# Recognition of the tpeB dehydratase domain by a two-helix minibinder

The target was the dehydratase (DH) domain of the non-reducing polyketide synthase tpeB from Talaromyces stipitatus: QRVREERIQGDNAAVTFESTLSHPDLMGLIRGHQVNGVDLFPASGWWDMAYTAAKYIHHRIQPSRGAAPGLSMLDCSITHPLMPSASEDQQKLVIIVAKKQAGSSVVEVSFKSQEKSVEQDHGSCKIRFESKADWEAEWSRSAHFIKAAKNNVVTNATRPDGNGHKLPKPVVYTLFSNFVNYSGDFKGIQQVYLNADFQREVVADVVLPAGMYNFNLNPYWSDALIHACGFMLHSDPDLPTQDCFLFNGFEELRFLMDDLLPGVPYTSYVFMHDTNSQEVPAKRTRNVTGDIYIFQGEKIVGTVQGVVFQRLTKRILT

The starting binder had 63 residues: RKRRRRRLKFHKKLFRLLLRIARKLKKNNPDFDDEDIEFFEDLKKEIKQKFDELEEELEEEDD

This is the structural model for those sequences.
Amino acid sequence: QRVREERIQGDNAAVTFESTLSHPDLMGLIRGHQVNGVDLFPASGWWDMAYTAAKYIHHRIQPSRGAAPGLSMLDCSITHPLMPSASEDQQKLVIIVAKKQAGSSVVEVSFKSQEKSVEQDHGSCKIRFESKADWEAEWSRSAHFIKAAKNNVVTNATRPDGNGHKLPKPVVYTLFSNFVNYSGDFKGIQQVYLNADFQREVVADVVLPAGMYNFNLNPYWSDALIHACGFMLHSDPDLPTQDCFLFNGFEELRFLMDDLLPGVPYTSYVFMHDTNSQEVPAKRTRNVTGDIYIFQGEKIVGTVQGVVFQRLTKRILT
Amino acid sequence: RKRRRRRLKFHKKLFRLLLRIARKLKKNNPDFDDEDIEFFEDLKKEIKQKFDELEEELEEEDD
């Protein structure tokens, strides 16, 4: 990813970043992420690029003294999927437009692509510089309840007289393949714990792969820490085979990046609101929302709040 | 009682999902080796046992 254009004056920034979609790291993301038979650029690729842009702006504007800020990604919306070029000899550009007003702690980010001078919008987000200590204080106030809910799912799924089930990695990703075929480093889930008593929640154990990547928010990591929610929605046998749930975005993503390490086990606790996803209404465009809490041992190290999936007919994606 | 019926529905749904995987295994799914297939068959038996037990419990209450 390279800076195509920048104007930085004091505390005011406007920067445009450009990448070639054929770059091996970006094509690796696309090839490992096949949605309904189509290789698509994952939303997590956009998150990394936005994160990178915000870090760049912060470095250029802010003195190096003091603790590095937390980067809270806000109001992420993915409106159009990014697909590879139909022709191998055509280059598609991935473009990030990042703007920060003077006096603001918020970077506004636009996701775009360009092929043969035709530009397409793919979505947007905001990144706000925040105190990681404030995140930890906020999480500590609710950690008891979230941890108890997580542990209840695990216990019910592993106890011999429990009414839950533990599904191993091969079963999880085969079931997931009804809609998304993940391959390679995306397959970070090691097992999933299901609770027959409360079908709005799922717990996943995740291990983050080590790789020679140049990411600031590794898309293989962030996707694996999150995609149990997609698993949960697509593993319903009552979902008509022509229907699917497409990820549209979220209200807030906060990760303690210094605590995310390859080979270290994590646990994702997912709670989906509006379990109407199991009682699908006649309108096929209804959205479902949820929240995700990511643990390392007993510590919350990340959250994703207000994830949104849009129910669609698969025909739209082909 | 409502909880038991919900549990029954859950186990039936999960069993149907696992039957769907069984059909994919007949197409030489590369994610499954022989040990995975054996584990998968054991898991199906476990789930079937649980929903059979739940059905029996609900029938006894209705009698």
């Amino acid at each position: 990813q390279r800076v195509r254009e920048e104007r930085i004056q004091g505390d005011n920034a406007a920067v445009t970043f450009e990448s070639t979609l054929s770059h091996p790291d970006l094509m690796g993301l696309i090839r490992g992420h096949q949605v309904n038979g189509v290789d698509l650029f994952p939303a997590s690729g956009w998150w990394d690029m936005a994160y990178t842009a915000a870090k760049y702006i912060h470095h250029r504007i802010q003195p190096s003294r003091g603790a590095a800020p937390g980067l809270s990604m806000l109001d992420c919306s993915i409106t159009h999927p990014l697909m590879p070029s139909a022709s191998e000899d055509q280059q598609k550009l991935v473009i990030i437009v990042a703007k920060k007003q003077a006096g603001s702690s918020v970077v506004e980010v636009s996701f775009k692509s360009q092929e043969k001078s035709v530009e397409q919008d793919h979505g947007s987000c905001k990144i706000r510089f925040e105190s990681k200590a404030d995140w930890e204080a906020e999480w500590s106030r609710s950690a008891h309840f979230i941890k108890a809910a997580k542990n209840n799912v695990v216990t019910n799924a592993t106890r011999p007289d429990g009414n839950g089930h533990k599904l191993p990695k091969p079963v999880v990703y085969t079931l997931f393949s009804n809609f998304v075929n993940y391959s390679g480093d995306f397959k970070g889930i090691q097992q999933v714990y299901l609770n027959a008593d409360f079908q709005r929640e799922v717990v996943a154990d995740v291990v983050l792969p080590a790789g020679m990547y140049n990411f600031n928010l590794n898309p293989y990591w962030s996707d694996a820490l999150i995609h149990a929610c997609g698993f949960m929605l697509h593993s319903d046998p009552d979902l008509p085979t022509q229907d699917c749930f497409l990820f549209n975005g979220f209200e807030e993503l906060r990760f303690l990046m210094d605590d995310l390490l390859p080979g270290v086990p994590y646990t994702s606790y997912v709670f989906m609101h509006d379990t109407n996803s199991q009682e699908v209404p006649a309108k096929r465009t209804r959205n479902v929302t949820g929240d995700i809490y990511i643990f390392q041992g007993e510590k919350i190290v990340g959250t994703v709040q207000g994830v949104v999936f849009q129910r669609l007919t698969k025909r739209i994606l082909t | 009682r409502k909880r038991r019926r919900r549990r029954l529905k859950f186990h039936k749904k999960l069993f149907r999902l696992l039957l769907r995987i069984a059909r994919k295994l007949k197409k030489n799914n590369p994610d499954f080796d022989d040990e995975d297939i054996e584990f998968f068959e054991d898991l199906k038996k476990e789930i079937k046992q649980k929903f059979d037990e739940l059905e029996e419990e609900l029938e006894e209450e209705d009698d």

The site combined the target's strand residues H165, L167, P168 and L194 with a helical surface bearing P170, V171, T174 and L175. Loops contributed P237 and the acidic D197 and D238.

The binder's first helix laid F10, L14, L17 and I21 across this surface, while its H11 hydrogen-bonded to target H165. Its R7 formed a salt bridge with target D197, as its K13 and R16 did with target D238. From the second helix, F39 rested on target P168.

Every structure and binding effect described here was predicted by computation, not measured. Each design was made from, and compared with, the best so far, called the reference. All swaps refer to binder residues.

## K13R/I21A

With K13R/I21A engineered into the binder, the target was predicted to find it a looser partner. Binder K13 had lain against target P237 and paired with D238, while binder I21 had covered target T174 and L175. The variant could not be placed reliably on the target. Arginine keeps the positive charge, whereas alanine removes most of a hydrophobic side chain, so I21A was the likelier cause, although it was not tested alone. The starting binder remained the reference.

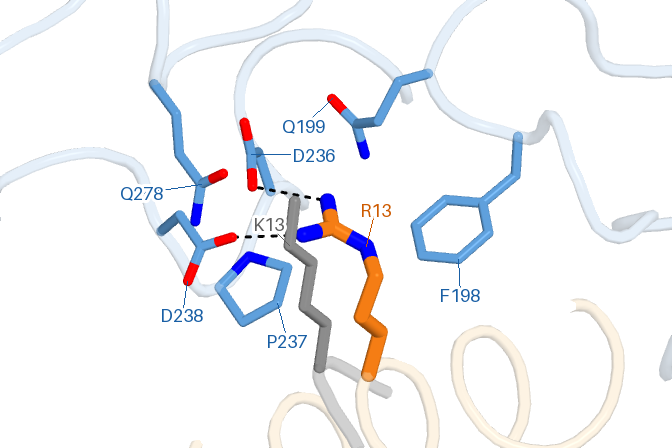
K13R is shown near target P237 and D238, with the old side chain gray, the new one orange and target residues blue. Dashes in these pictures mark polar contacts in a single prediction; the discussion ignores those that don't recur across predictions.

## F10L/K13E

The binder was modified through F10L/K13E, and its predicted affinity fell. Its F10 had touched target H165, L194, A196 and Q199, but no dependable arrangement emerged for the variant. Leucine offers less surface than phenylalanine, and glutamate would put a negative charge beside target D238 where lysine had made a salt bridge. Either change could have contributed, and neither was kept.

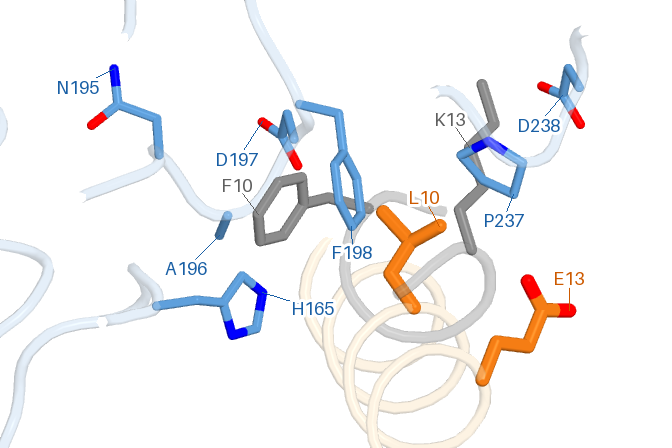
F10L/K13E is shown with target H165, A196, P237 and D238.

## R1S

Once R1S was introduced, the design became a tighter binder in the prediction. Neither arginine nor serine at this terminal position held a lasting contact with the target. Elsewhere, binder R3 gained a salt bridge to target D197, and binder R20 a hydrogen bond to the backbone of target P237. The benefit may therefore have been indirect, by a route the contacts did not reveal. This design became the reference.

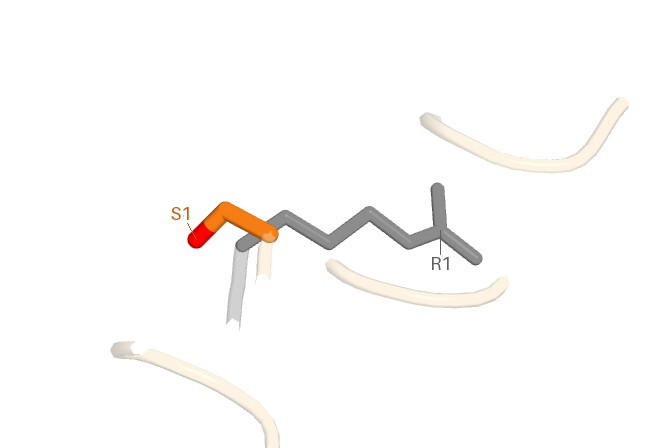
R1S is shown with no target residue close enough to be drawn.

## H11E/A22T

Versus the reference, the H11E/A22T variant was predicted to be much the stronger binder. Binder H11 had touched target N163 and H165, hydrogen-bonding to the latter. E11 no longer reached N163 but kept both the packing and the bond to H165, for which a carboxylate may be the better acceptor. Binder position 22 made no persistent contact before or after.

The binder also shifted. Its R6 gained a hydrogen bond to target Q199 and a salt bridge to D238, and its K9 met target P237. The salt bridges from binder R3 and K13 were lost, as was the contact of binder L17 with target S235. The gain could not be assigned to either swap alone, and both were carried forward.

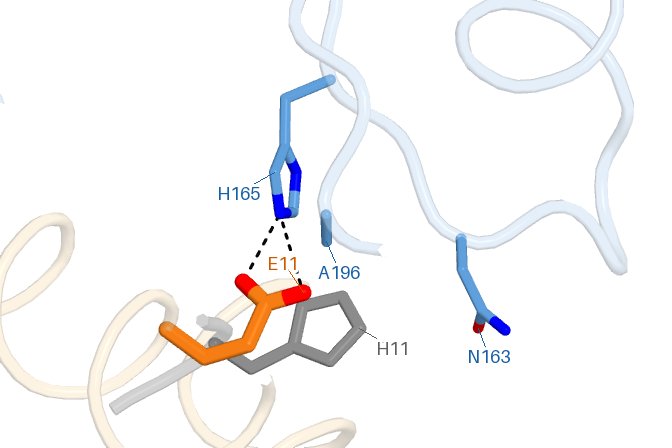
H11E is shown beside target N163, H165 and A196.

## L17R

The binder bearing L17R was predicted to engage the target far less tightly than the reference did. Its L17 had only grazed target L175, yet with arginine there the complex had no well-defined geometry. So light a contact hardly explained the loss by itself. A long, charged side chain may have been difficult to accommodate near that nonpolar surface. Leucine was retained.

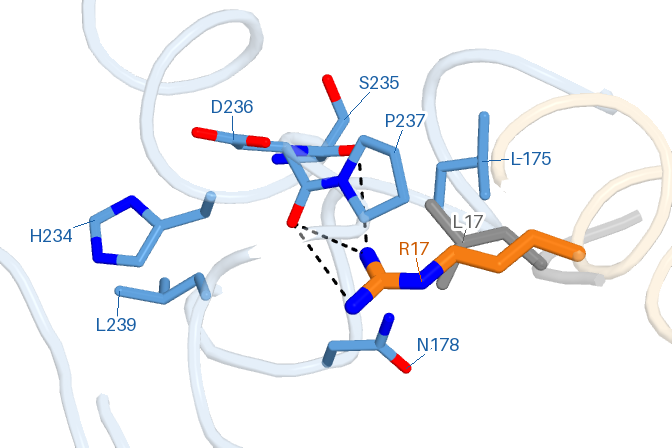
L17R is shown among target L175, N178, S235 and P237.

## E11D/K24E

According to the prediction, E11D/K24E would make binding much weaker. Binder E11 had hydrogen-bonded to target H165, and binder K24 had leaned on target T174 while bonding to S177. The new contacts could not be assigned with confidence. Aspartate keeps the charge but is one methylene shorter, which might have put the histidine out of reach, while K24E replaced a hydrogen-bond donor with an acceptor of opposite charge. Their effects were inseparable, and the reference stood.

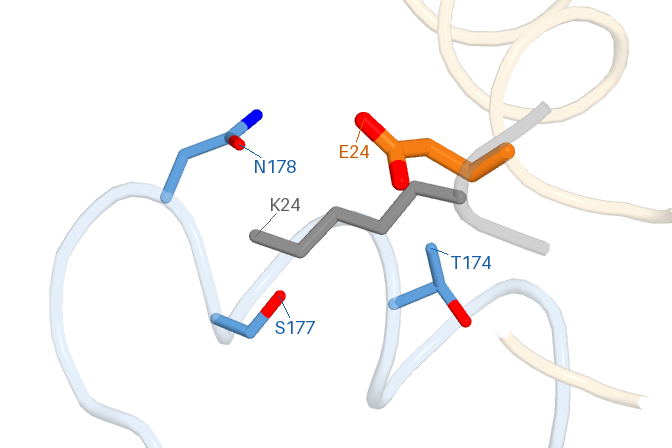
K24E is shown near target T174, S177 and N178, with the variant laid onto the earlier design's pose.

## E11K/L25P

With E11K/L25P built in, the target was expected to find the binder a far looser partner. Binder E11 had engaged target H165, and binder L25 had nestled against target P170, V171 and T174. No trustworthy placement was found afterward. Lysine reversed the charge facing the histidine, and proline, which lacks a backbone amide hydrogen, could have distorted the first helix. Either might have sufficed, and both were discarded.

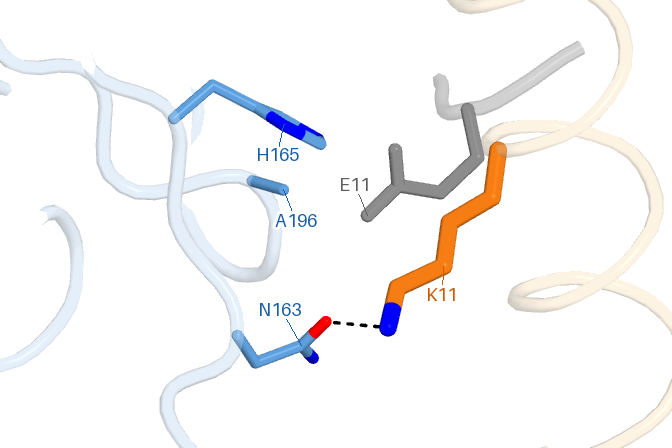
E11K is shown beside target N163, H165 and A196.

## E11D/L43I

The binder was altered through E11D/L43I, and its computed affinity fell steeply. In the reference, binder E11 had bonded to target H165, and L43, on the binder's second helix, had met target L167. The variant's binding mode was uncertain. A second large loss involving E11D cast suspicion on the shorter acid without isolating it, since isoleucine branches nearer the backbone than leucine and may also have fitted poorly. The reference was unchanged.

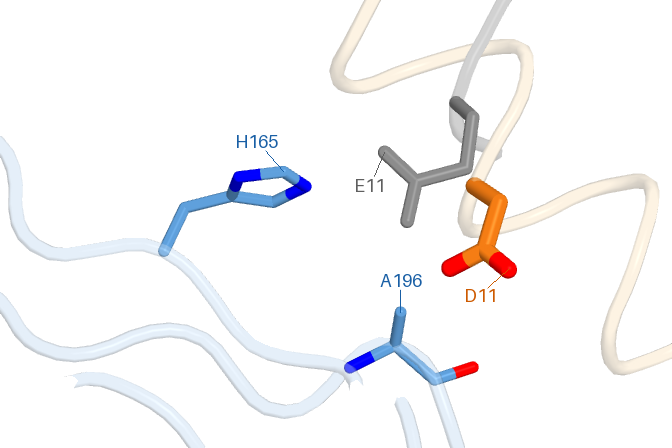
E11D is shown near target H165 and A196, with the variant superimposed on the earlier design's pose.

## L14F/F32Y

Once L14F/F32Y was introduced, the modelled binding became tighter. Binder L14 had touched target H165 and L194. F14 kept those neighbours and extended to target F198 and P237, suggesting that the larger ring filled available hydrophobic space. Binder Y32 rested on target P170, just as F32 had.

The binder moved again, bringing its F10 against target D197, F198 and P237. Its R6 lost the bonds to target Q199 and D238, and its R7 left target N163. The contacts pointed toward L14F, but the swaps were not tested separately. Both entered the reference.

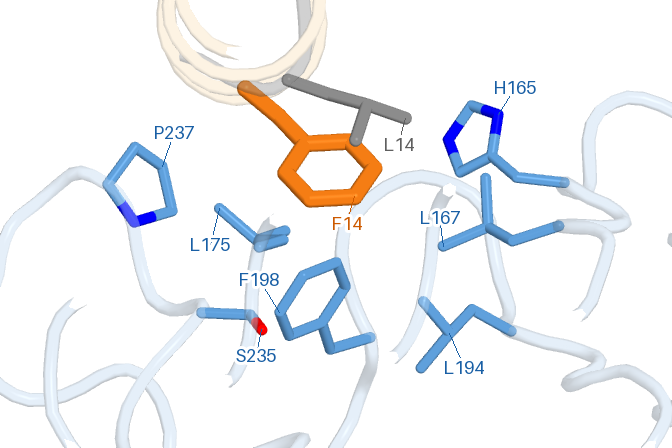
L14F is shown among target H165, L194, F198 and P237.

## K13R

Versus the reference, the K13R variant was predicted to be about as good a binder. In this reference, binder K13 lay on target P237 and once more paired with D238, and arginine did the same. Either long, positive side chain apparently served. That supported I21A as the cause of the earlier K13R/I21A loss, although the surrounding sequence had since changed. Lysine stayed.

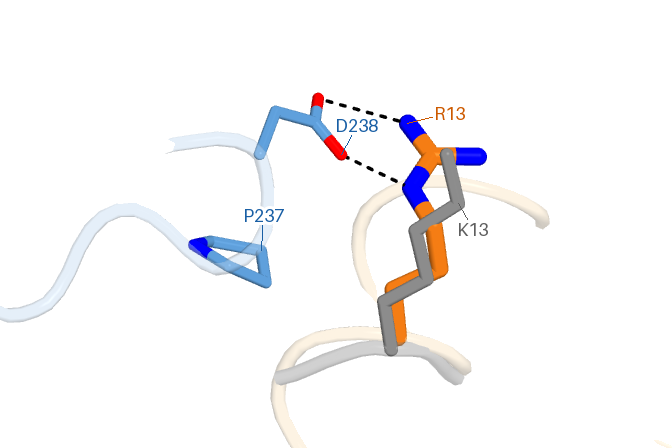
K13R is shown beside target P237 and D238.

## F10W/L18Q

The binder bearing F10W/L18Q was computed to hold the target far less tightly than the reference did. Its F10 had sat against target D197, F198 and P237, and its L18 had brushed target L167, V171 and L175. The variant yielded no convincing complex. Tryptophan may have been too bulky, or glutamine too polar for its aliphatic neighbours. Neither swap was adopted.

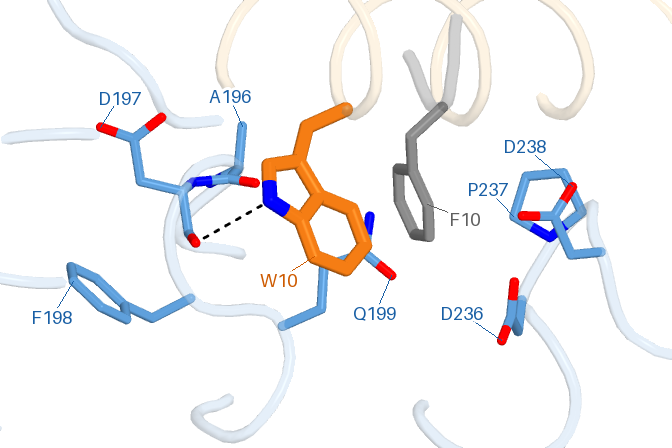
F10W is shown with target D197, F198, Q199 and P237.

## L18N

On this prediction, L18N would make binding far weaker. Binder L18 had made only glancing contact with target L167, V171 and L175, but asparagine left the binder without a reliable position. An amide enclosed by such side chains would give up water without finding hydrogen-bond partners, and asparagine also favors helices less than leucine does. The result suggested that L18Q could have accounted for the preceding loss. Leucine was kept.

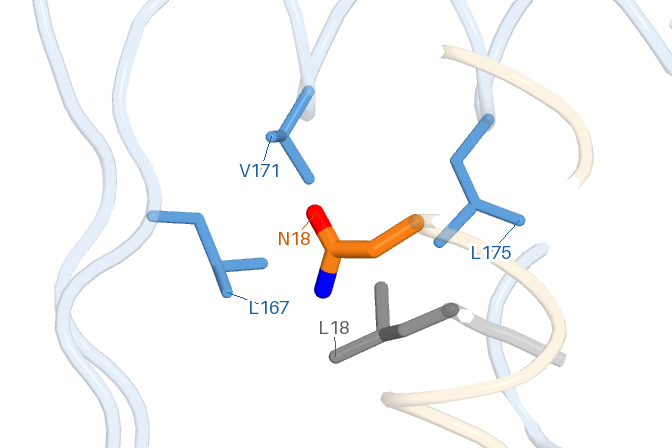
L18N is shown near target L167, V171 and L175, with the variant overlaid on the earlier design's pose.

## L43H

With L43H engineered in, the target was predicted to find the binder a much looser partner. In this reference, binder L43 rested on target P168, whereas the histidine's contacts could not be established. A flat, polar ring probably suited this nonpolar spot poorly, and it may also have disturbed packing between the binder's helices. The swap was dropped.

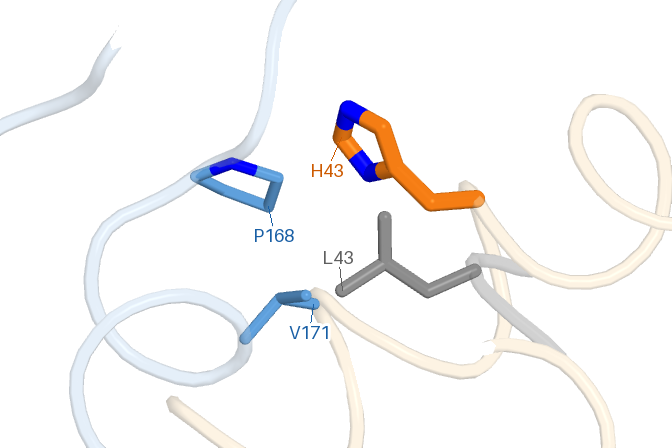
L43H is shown beside target P168 and V171.

## F10R/L17M

The binder was modified through F10R/L17M, and its predicted affinity declined. Its F10 had lain against target D197, F198 and P237, whereas R10 formed salt bridges with target D236 and D238 and leaned on the latter. Binder M17 settled against target S235 and P237, where leucine had only skimmed S235. Salt bridges carry a cost in lost hydration and may not have repaid the missing aromatic packing, though methionine could have shared the blame. Neither swap was retained.

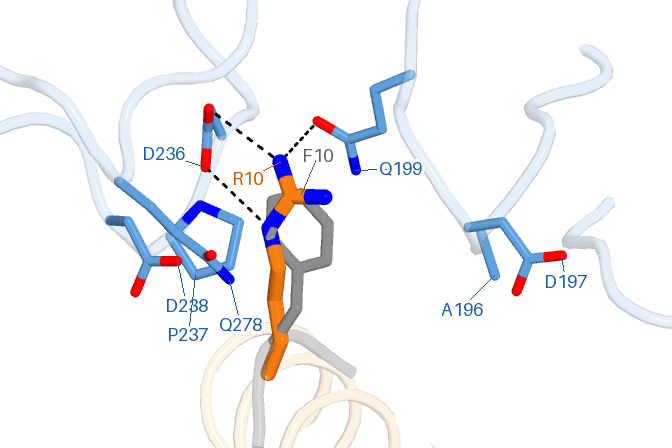
F10R is shown with target D197, D236, P237 and D238.

## The resulting binder

The best design overall carried R1S/H11E/L14F/A22T/F32Y. It had a confidently modelled interface and was predicted to bind far more tightly than the starting binder.

Its sequence was: SKRRRRRLKFEKKFFRLLLRITRKLKKNNPDYDDEDIEFFEDLKKEIKQKFDELEEELEEEDD

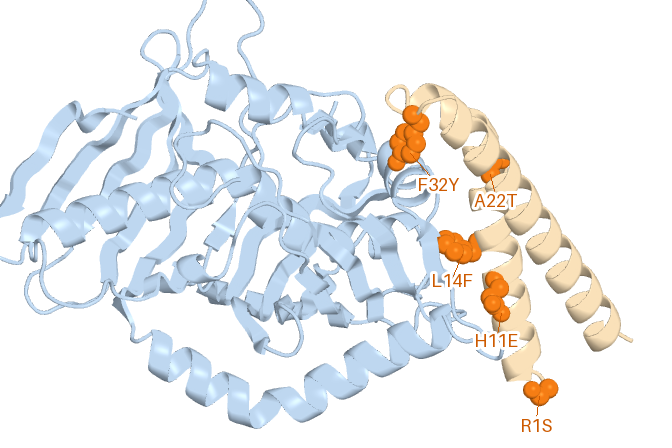
The whole final complex is shown with the target pale blue, the binder pale orange and the side chains changed from the start as orange spheres.

## What the target wanted from a binder

The predictions favored a hydrophobic helical face with well-placed polar partners. Phenylalanines at binder positions 10 and 14 shared target F198 and P237, with the latter ring also covering H165 and L194. Glutamate at binder position 11 hydrogen-bonded to target H165, and either lysine or arginine at 13 complemented target D238. Farther along, the binder's aliphatic L18, I21 and L25 faced the patch around target V171, T174 and L175, while its Y32, F39, F40 and L43 covered target P168 and P170.

The predictions most clearly disfavored arginine at binder position 17, asparagine at 18 and histidine at 43, which argued for keeping these positions nonpolar even where contact looked slight. Replacing binder F10, shortening E11 or reversing its charge, trimming I21, making position 24 acidic and putting proline at 25 also appeared best avoided, although that evidence came only from paired swaps.